Side-chain requirements for a minibinder against a nucleotidyl transferase domain

An exposed patch of protein asks two different things of a binder: its greasy side chains must be covered, and any polar group that loses water in the process needs a new partner. The site studied here, on a polymerase nucleotidyl transferase domain-containing protein from Rhodospirillales, mixes both kinds of surface. All structures and effects on binding below are a model's plausible estimates, and none has been measured.

The target sequence is MLKPGQVYVGEMKERRRPARGRPNVVDVTLRVPADKVEAVKSYAGRVSRQRQSITRDEVMAALRAHADIFRRFGVKGASLFGSVVRDEARPMSDVDLMVEFLPGQPGGLFRYVELKHALEGVLGRPVDLITKNNIKPRLKARILAECLPVFGDEVCEP

The 94-residue starting binder is QKEEILEKALRILREFFKKHPSAYFRAKRSLKIPISSFDDLMKALAKILPKYKNSPGYEELDEALYEIFSNMSDEKDFIRFMNGLRELIEELRQ

On the target, a loop containing P106, G107 and G108 leads into a helix bearing L109, F110, Y112, V113, K116 and H117. Nearby lie D128, T131, N133 and N134. The binder faces this surface with its third and fourth helices. Each mutant is made from, and compared with, the best design so far.

The first mutant changes F to L at position 69, in the binder's fourth helix. F69 rests against target L109 and Y112, and its backbone hydrogen-bonds to N134. Under this mutation, predicted affinity moves downward. The model finds no reliable placement for the binder, so a loss of hydrophobic coverage is only a possible reason.

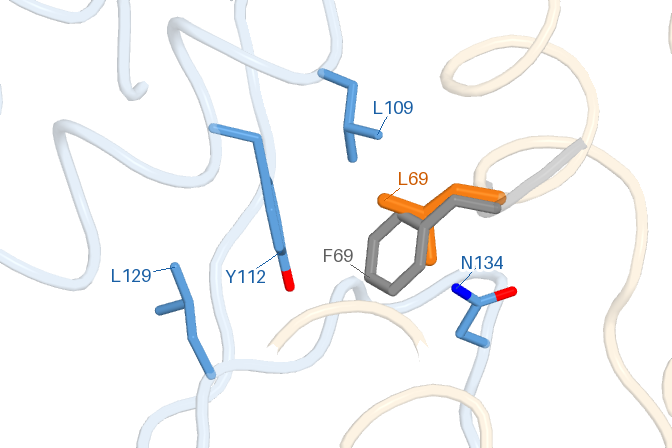
F to L at position 69 near target L109, Y112, L129 and N134, with the old side chain gray, the new one orange and the target's residues blue. Each close-up shows one of several predicted models, with close polar atoms joined by dashes; a bond that most other predictions lack is treated as absent in the text.

The next mutant changes the same residue, F to A at position 69. The computed result is much weaker binding, again with an uncertain placement. A methyl group would presumably leave bare much of what the ring covers.

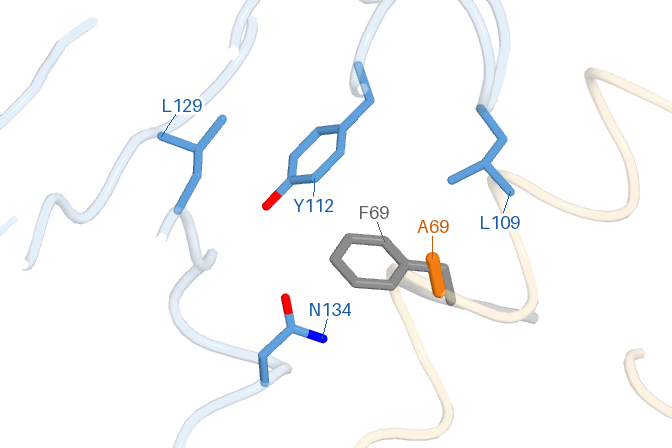
F to A at position 69, laid onto the earlier design's pose, with target L109, Y112, L129 and N134.

Changing F to Y at position 69 adds a hydroxyl to the ring that meets L109 and Y112. This binder is expected to bind far less tightly. No dependable complex emerges, though the hydroxyl may lack room or a polar partner. F69 stays.

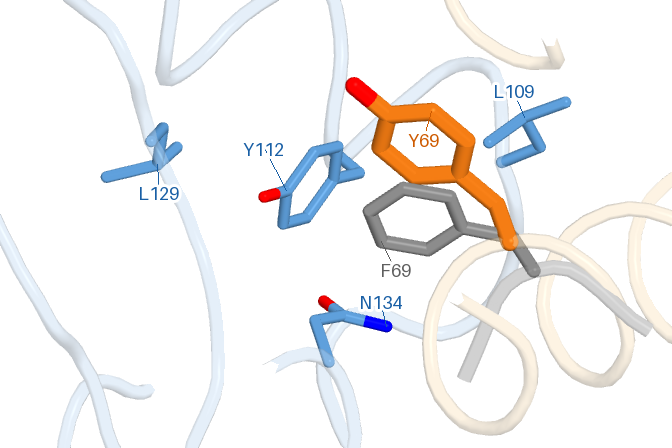
F to Y at position 69, laid onto the earlier design's pose, with target L109, Y112, L129 and N134.

In the binder's third helix, K to E at position 43 reverses the charge of a residue with no lasting target contact. Predicted affinity rises, and the mutation is carried forward. E43 forms a salt bridge with target K116 and a hydrogen bond to H117, so an acid probably suits this basic patch better than lysine does. Binder A46 and Y58 also come against F110, although binder D39 now lies near the like charge of target D128.

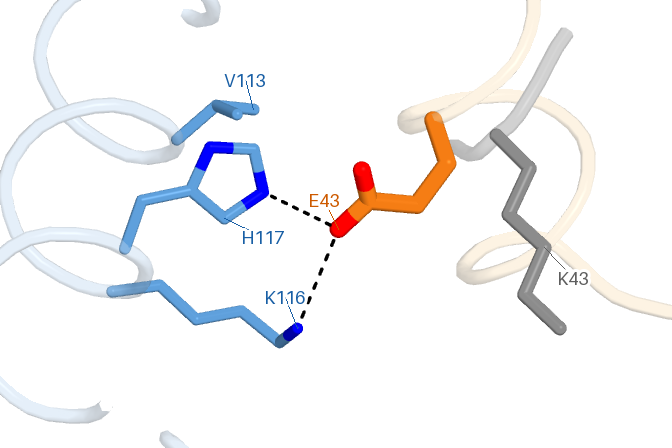
K to E at position 43, with target V113, K116 and H117.

D to E at position 62 lengthens an acid in the fourth helix. D62 lies against target G108 and F110, hydrogen-bonds to the backbone of L109 and F110, and shares a backbone-to-backbone bond with L109. Much weaker binding is computed, and the pose is unresolved. The first turn of a helix exposes backbone NH groups that aspartate is well shaped to cap, and an extra methylene may spoil that geometry.

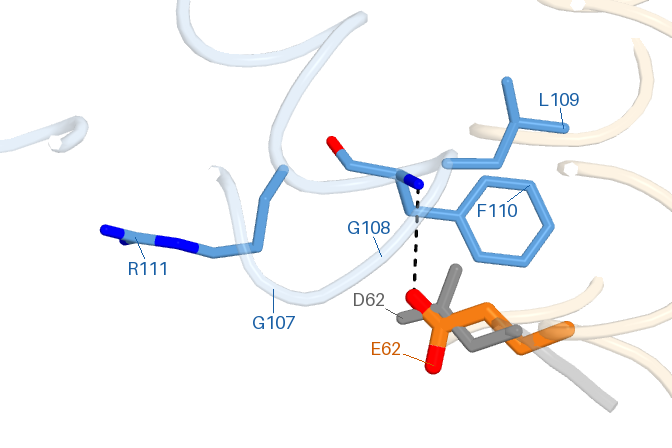
D to E at position 62, with target G107, G108, L109, F110 and R111.

D to W at position 62 replaces the same backbone-bonding acid with a large aromatic group. The binder is predicted to hold the target far less tightly, and the model cannot place it with confidence. Tryptophan cannot accept those hydrogen bonds and may also crowd the site.

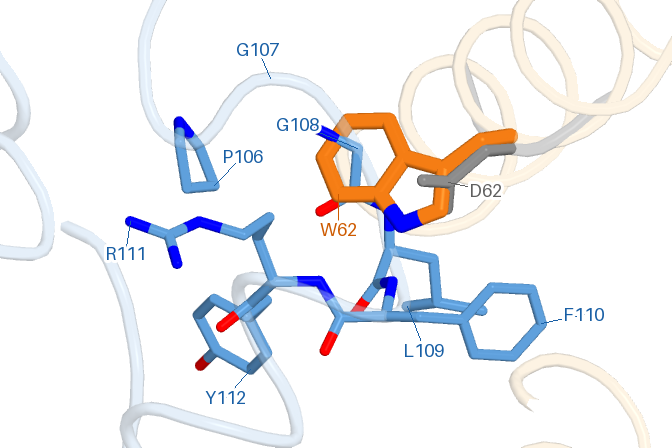
D to W at position 62, laid onto the earlier design's pose, with target P106, G107, G108, L109, F110, R111 and Y112.

Next door, E to Q at position 63 neutralizes a binder residue that only grazes target G107 and G108. Modelled affinity moves upward, and Q63 is kept. It grazes the same glycines, so the contacts do not explain the gain.

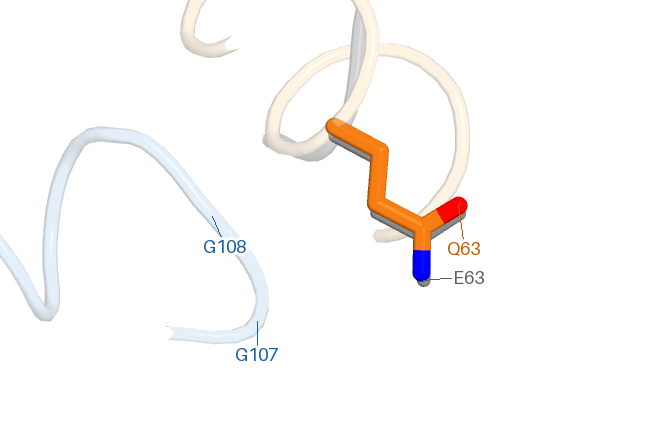
E to Q at position 63, with target G107 and G108.

D to G at position 62 removes the side chain that bonds to the backbone of target L109 and F110. The calculation gives weaker binding. G62 keeps only its backbone bond to L109, while binder L45 and A46 leave F110 and binder M72 loses its bond to N134. The aspartate therefore seems to help seat the wider interface, and it is retained.

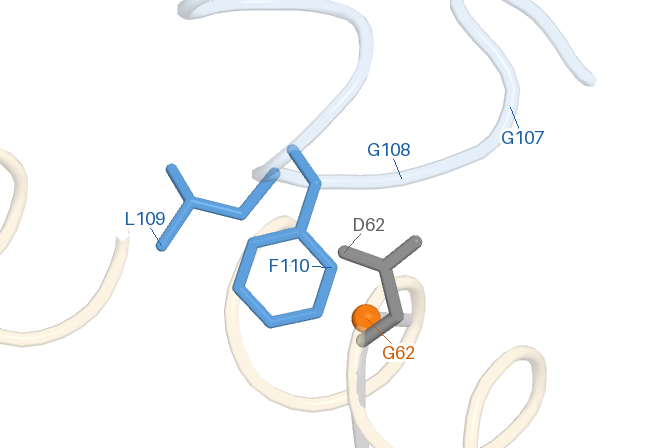
D to G at position 62, with target G107, G108, L109 and F110.

F to V at position 38, in the third helix, shrinks a residue that just brushes target L109. This binder is expected to bind more tightly and becomes the best design so far. V38 makes no persistent target contact, but the backbone of binder S70 now hydrogen-bonds to T131 and N134, and binder N71 bonds to N133. The smaller residue may let the helices settle differently, an indirect effect.

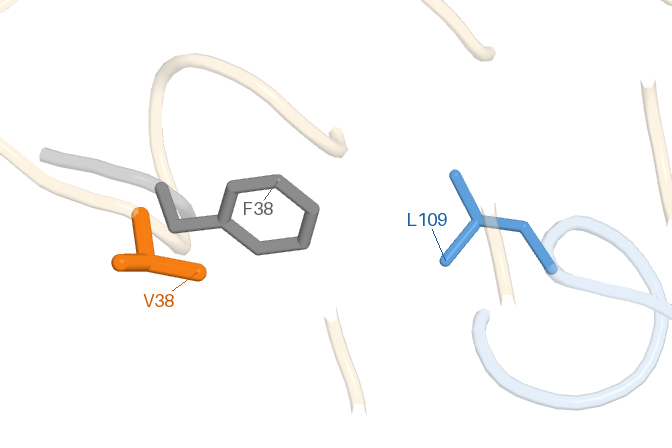
F to V at position 38, with target L109.

A to S at position 46 adds a hydroxyl to a third-helix residue lying against target F110. Predicted affinity stays about level, and A46 remains. Serine meets the same ring, which suggests that either small side chain fits.

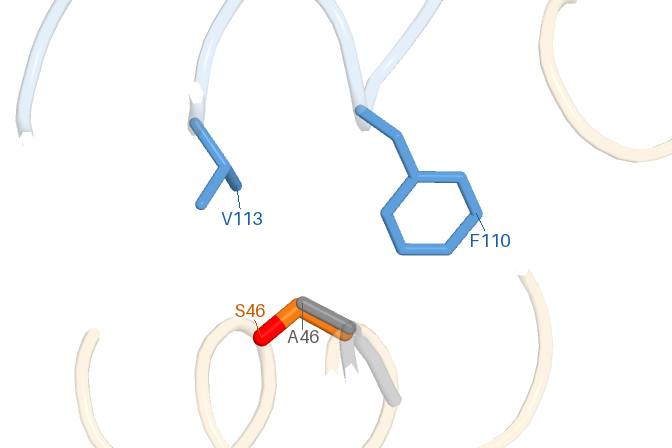
A to S at position 46, with target F110 and V113.

M to F at position 72 alters the loop after the binder's fourth helix, where the backbone of M72 hydrogen-bonds to target N134. Computed binding is much weaker, so M72 stays. F72 has no stable hold on the target, and the bonds from binder S70 to T131 and from N71 to N133 also disappear. The rigid ring probably displaces this stretch of chain.

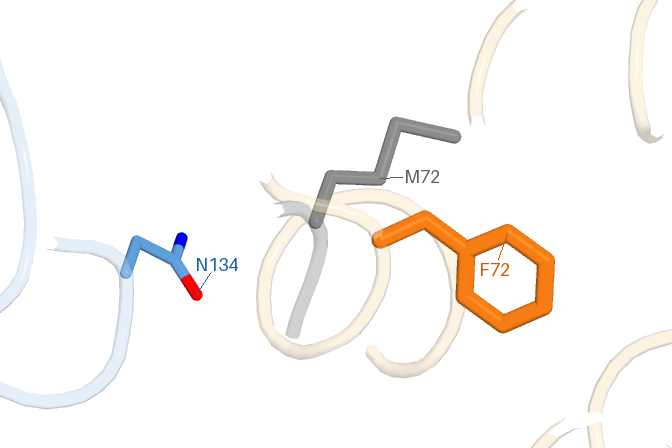
M to F at position 72, with target N134.

F to L at position 69 is now made in a binder carrying V38, E43 and Q63, where F69 touches target L109 and bonds through its backbone to N134. The mutant is expected to bind about as tightly as the best design so far, and is not adopted. L69 preserves both contacts, while binder L45 and A46 shift from F110 toward L109 and V113, respectively. The ring no longer reaches Y112 in this background, which may be why leucine can now stand in for it.

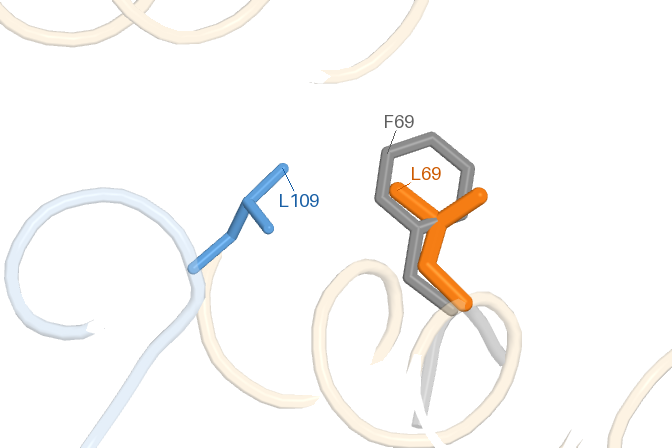
F to L at position 69, with target L109.

E to Y at position 43 replaces the acid paired with target K116 and H117. Modelled affinity hardly moves, and E43 is retained. Y43 lies along V113, K116 and H117, and binder D39 takes over the salt bridge to K116, while binder L45, A46 and L49 lose contact with F110. Gains and losses appear to cancel, so the patch can be served in more than one way.

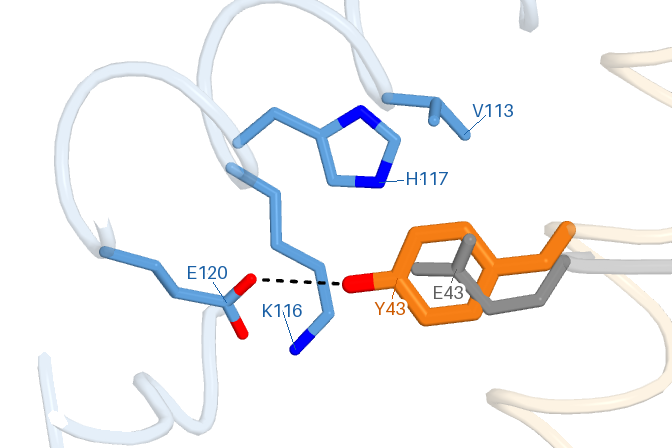
E to Y at position 43, with target V113, K116, H117 and E120.

D to N at position 39 removes a third-helix charge that sits near target D128. The computed result is essentially unaltered binding, and D39 stays. N39 only skims K116 and D128. Any relief from repulsion may be offset as binder E43 approaches the acidic target E120 and the third helix loses contacts with F110.

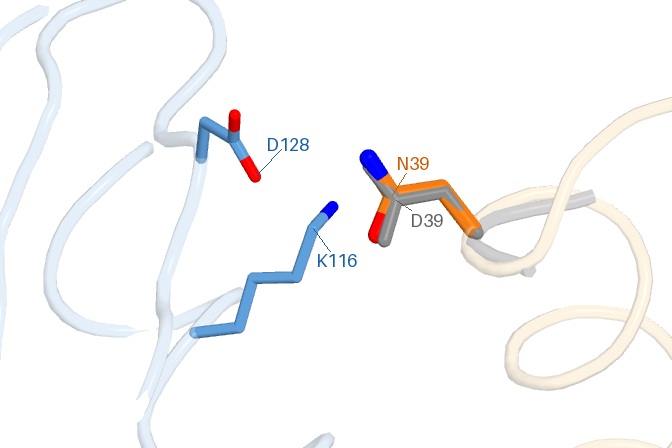
D to N at position 39, with target K116 and D128.

D to E at position 62 is also made in this background, where D62 still bonds to the backbone of target L109 and F110. The binder is predicted to bind less tightly, so aspartate is kept. E62 retains the backbone-to-backbone bond with L109, but its other hydrogen bonds shift along the target's backbone to F110 and R111. This supports the inference that the length of the acid matters as well as its charge.

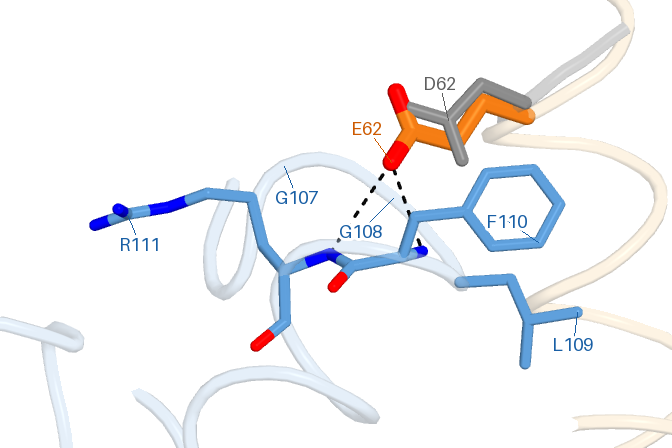
D to E at position 62, with target G107, G108, L109, F110 and R111.

S to L at position 70 enlarges a fourth-helix residue whose backbone hydrogen-bonds to target T131 and N134. Predicted affinity falls steeply. L70 makes only glancing contact with them, and the bonds from binder N71 to N133 and M72 to N134 are lost, although F69 regains Y112. The branched side chain may hold this end of the helix away from its polar partners.

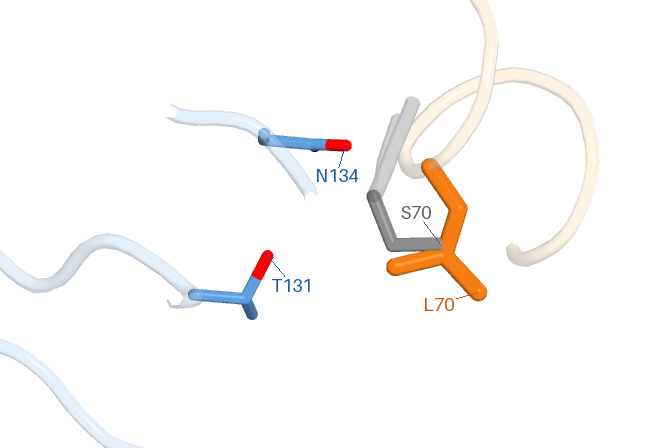
S to L at position 70, with target T131 and N134.

S to M at position 70 gives the same backbone-bonded residue a long, unbranched side chain. Computed binding is about the same, and S70 remains. The bonds from positions 70 and 71 are lost, but M70 reaches target Y112, binder Q63 bonds to the backbone of G107, and M72 keeps its bond to N134. Methionine's flexibility may allow a compensation that leucine cannot provide.

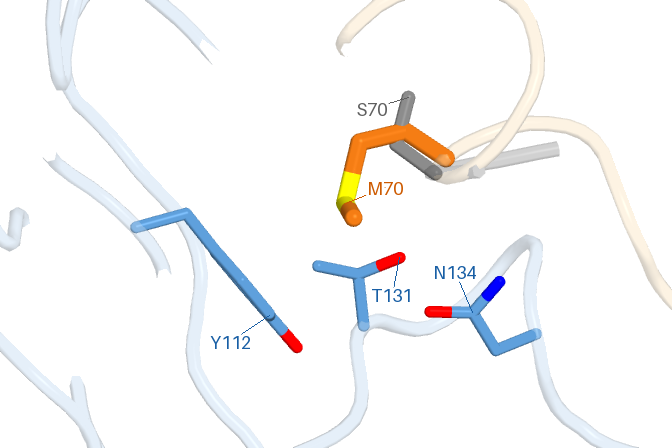
S to M at position 70, with target Y112, T131 and N134.

The best design overall carries F to V at position 38, K to E at position 43 and E to Q at position 63. Its interface is modelled with confidence, and it is predicted to bind far better than the starting binder.

Its sequence is QKEEILEKALRILREFFKKHPSAYFRAKRSLKIPISSVDDLMEALAKILPKYKNSPGYEELDQALYEIFSNMSDEKDFIRFMNGLRELIEELRQ

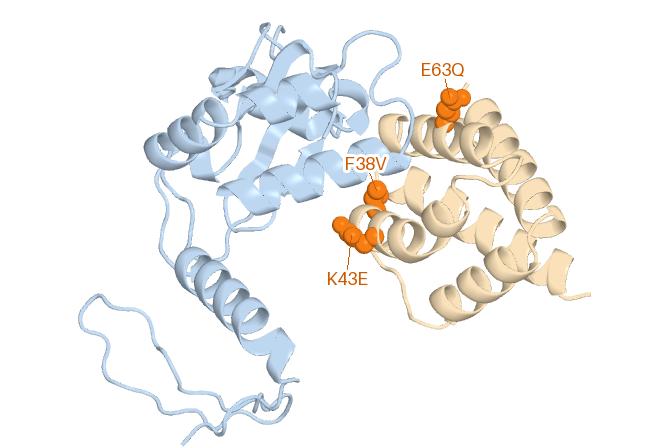
The final complex, with the target pale blue, the binder pale orange and the side chains that differ from the start as orange spheres.

Against this target, the predictions favor a hydrophobic face anchored by well-placed hydrogen bonds. Binder M42, L65, Y66 and F69 cover target L109, while L45, A46, L49, P50 and Y58 surround F110. Position 62 needs the short acid aspartate to meet the backbone at the start of the target helix, and glutamate, glycine and tryptophan all fare worse. Position 69 is best left as phenylalanine, since leucine matches it only in the later background and alanine and tyrosine do badly in the starting one. Position 46 accepts alanine or serine.

At the edges, the predictions favor glutamate or tyrosine over lysine at position 43, facing target K116 and H117, while neutralizing position 39 brings no net gain. Valine at 38 and glutamine at 63 are preferred despite having little or no direct contact. Binder residues 69 to 72 should remain able to hydrogen-bond around target N134, which argues for serine or methionine at 70 and methionine at 72, and against leucine at 70 or phenylalanine at 72.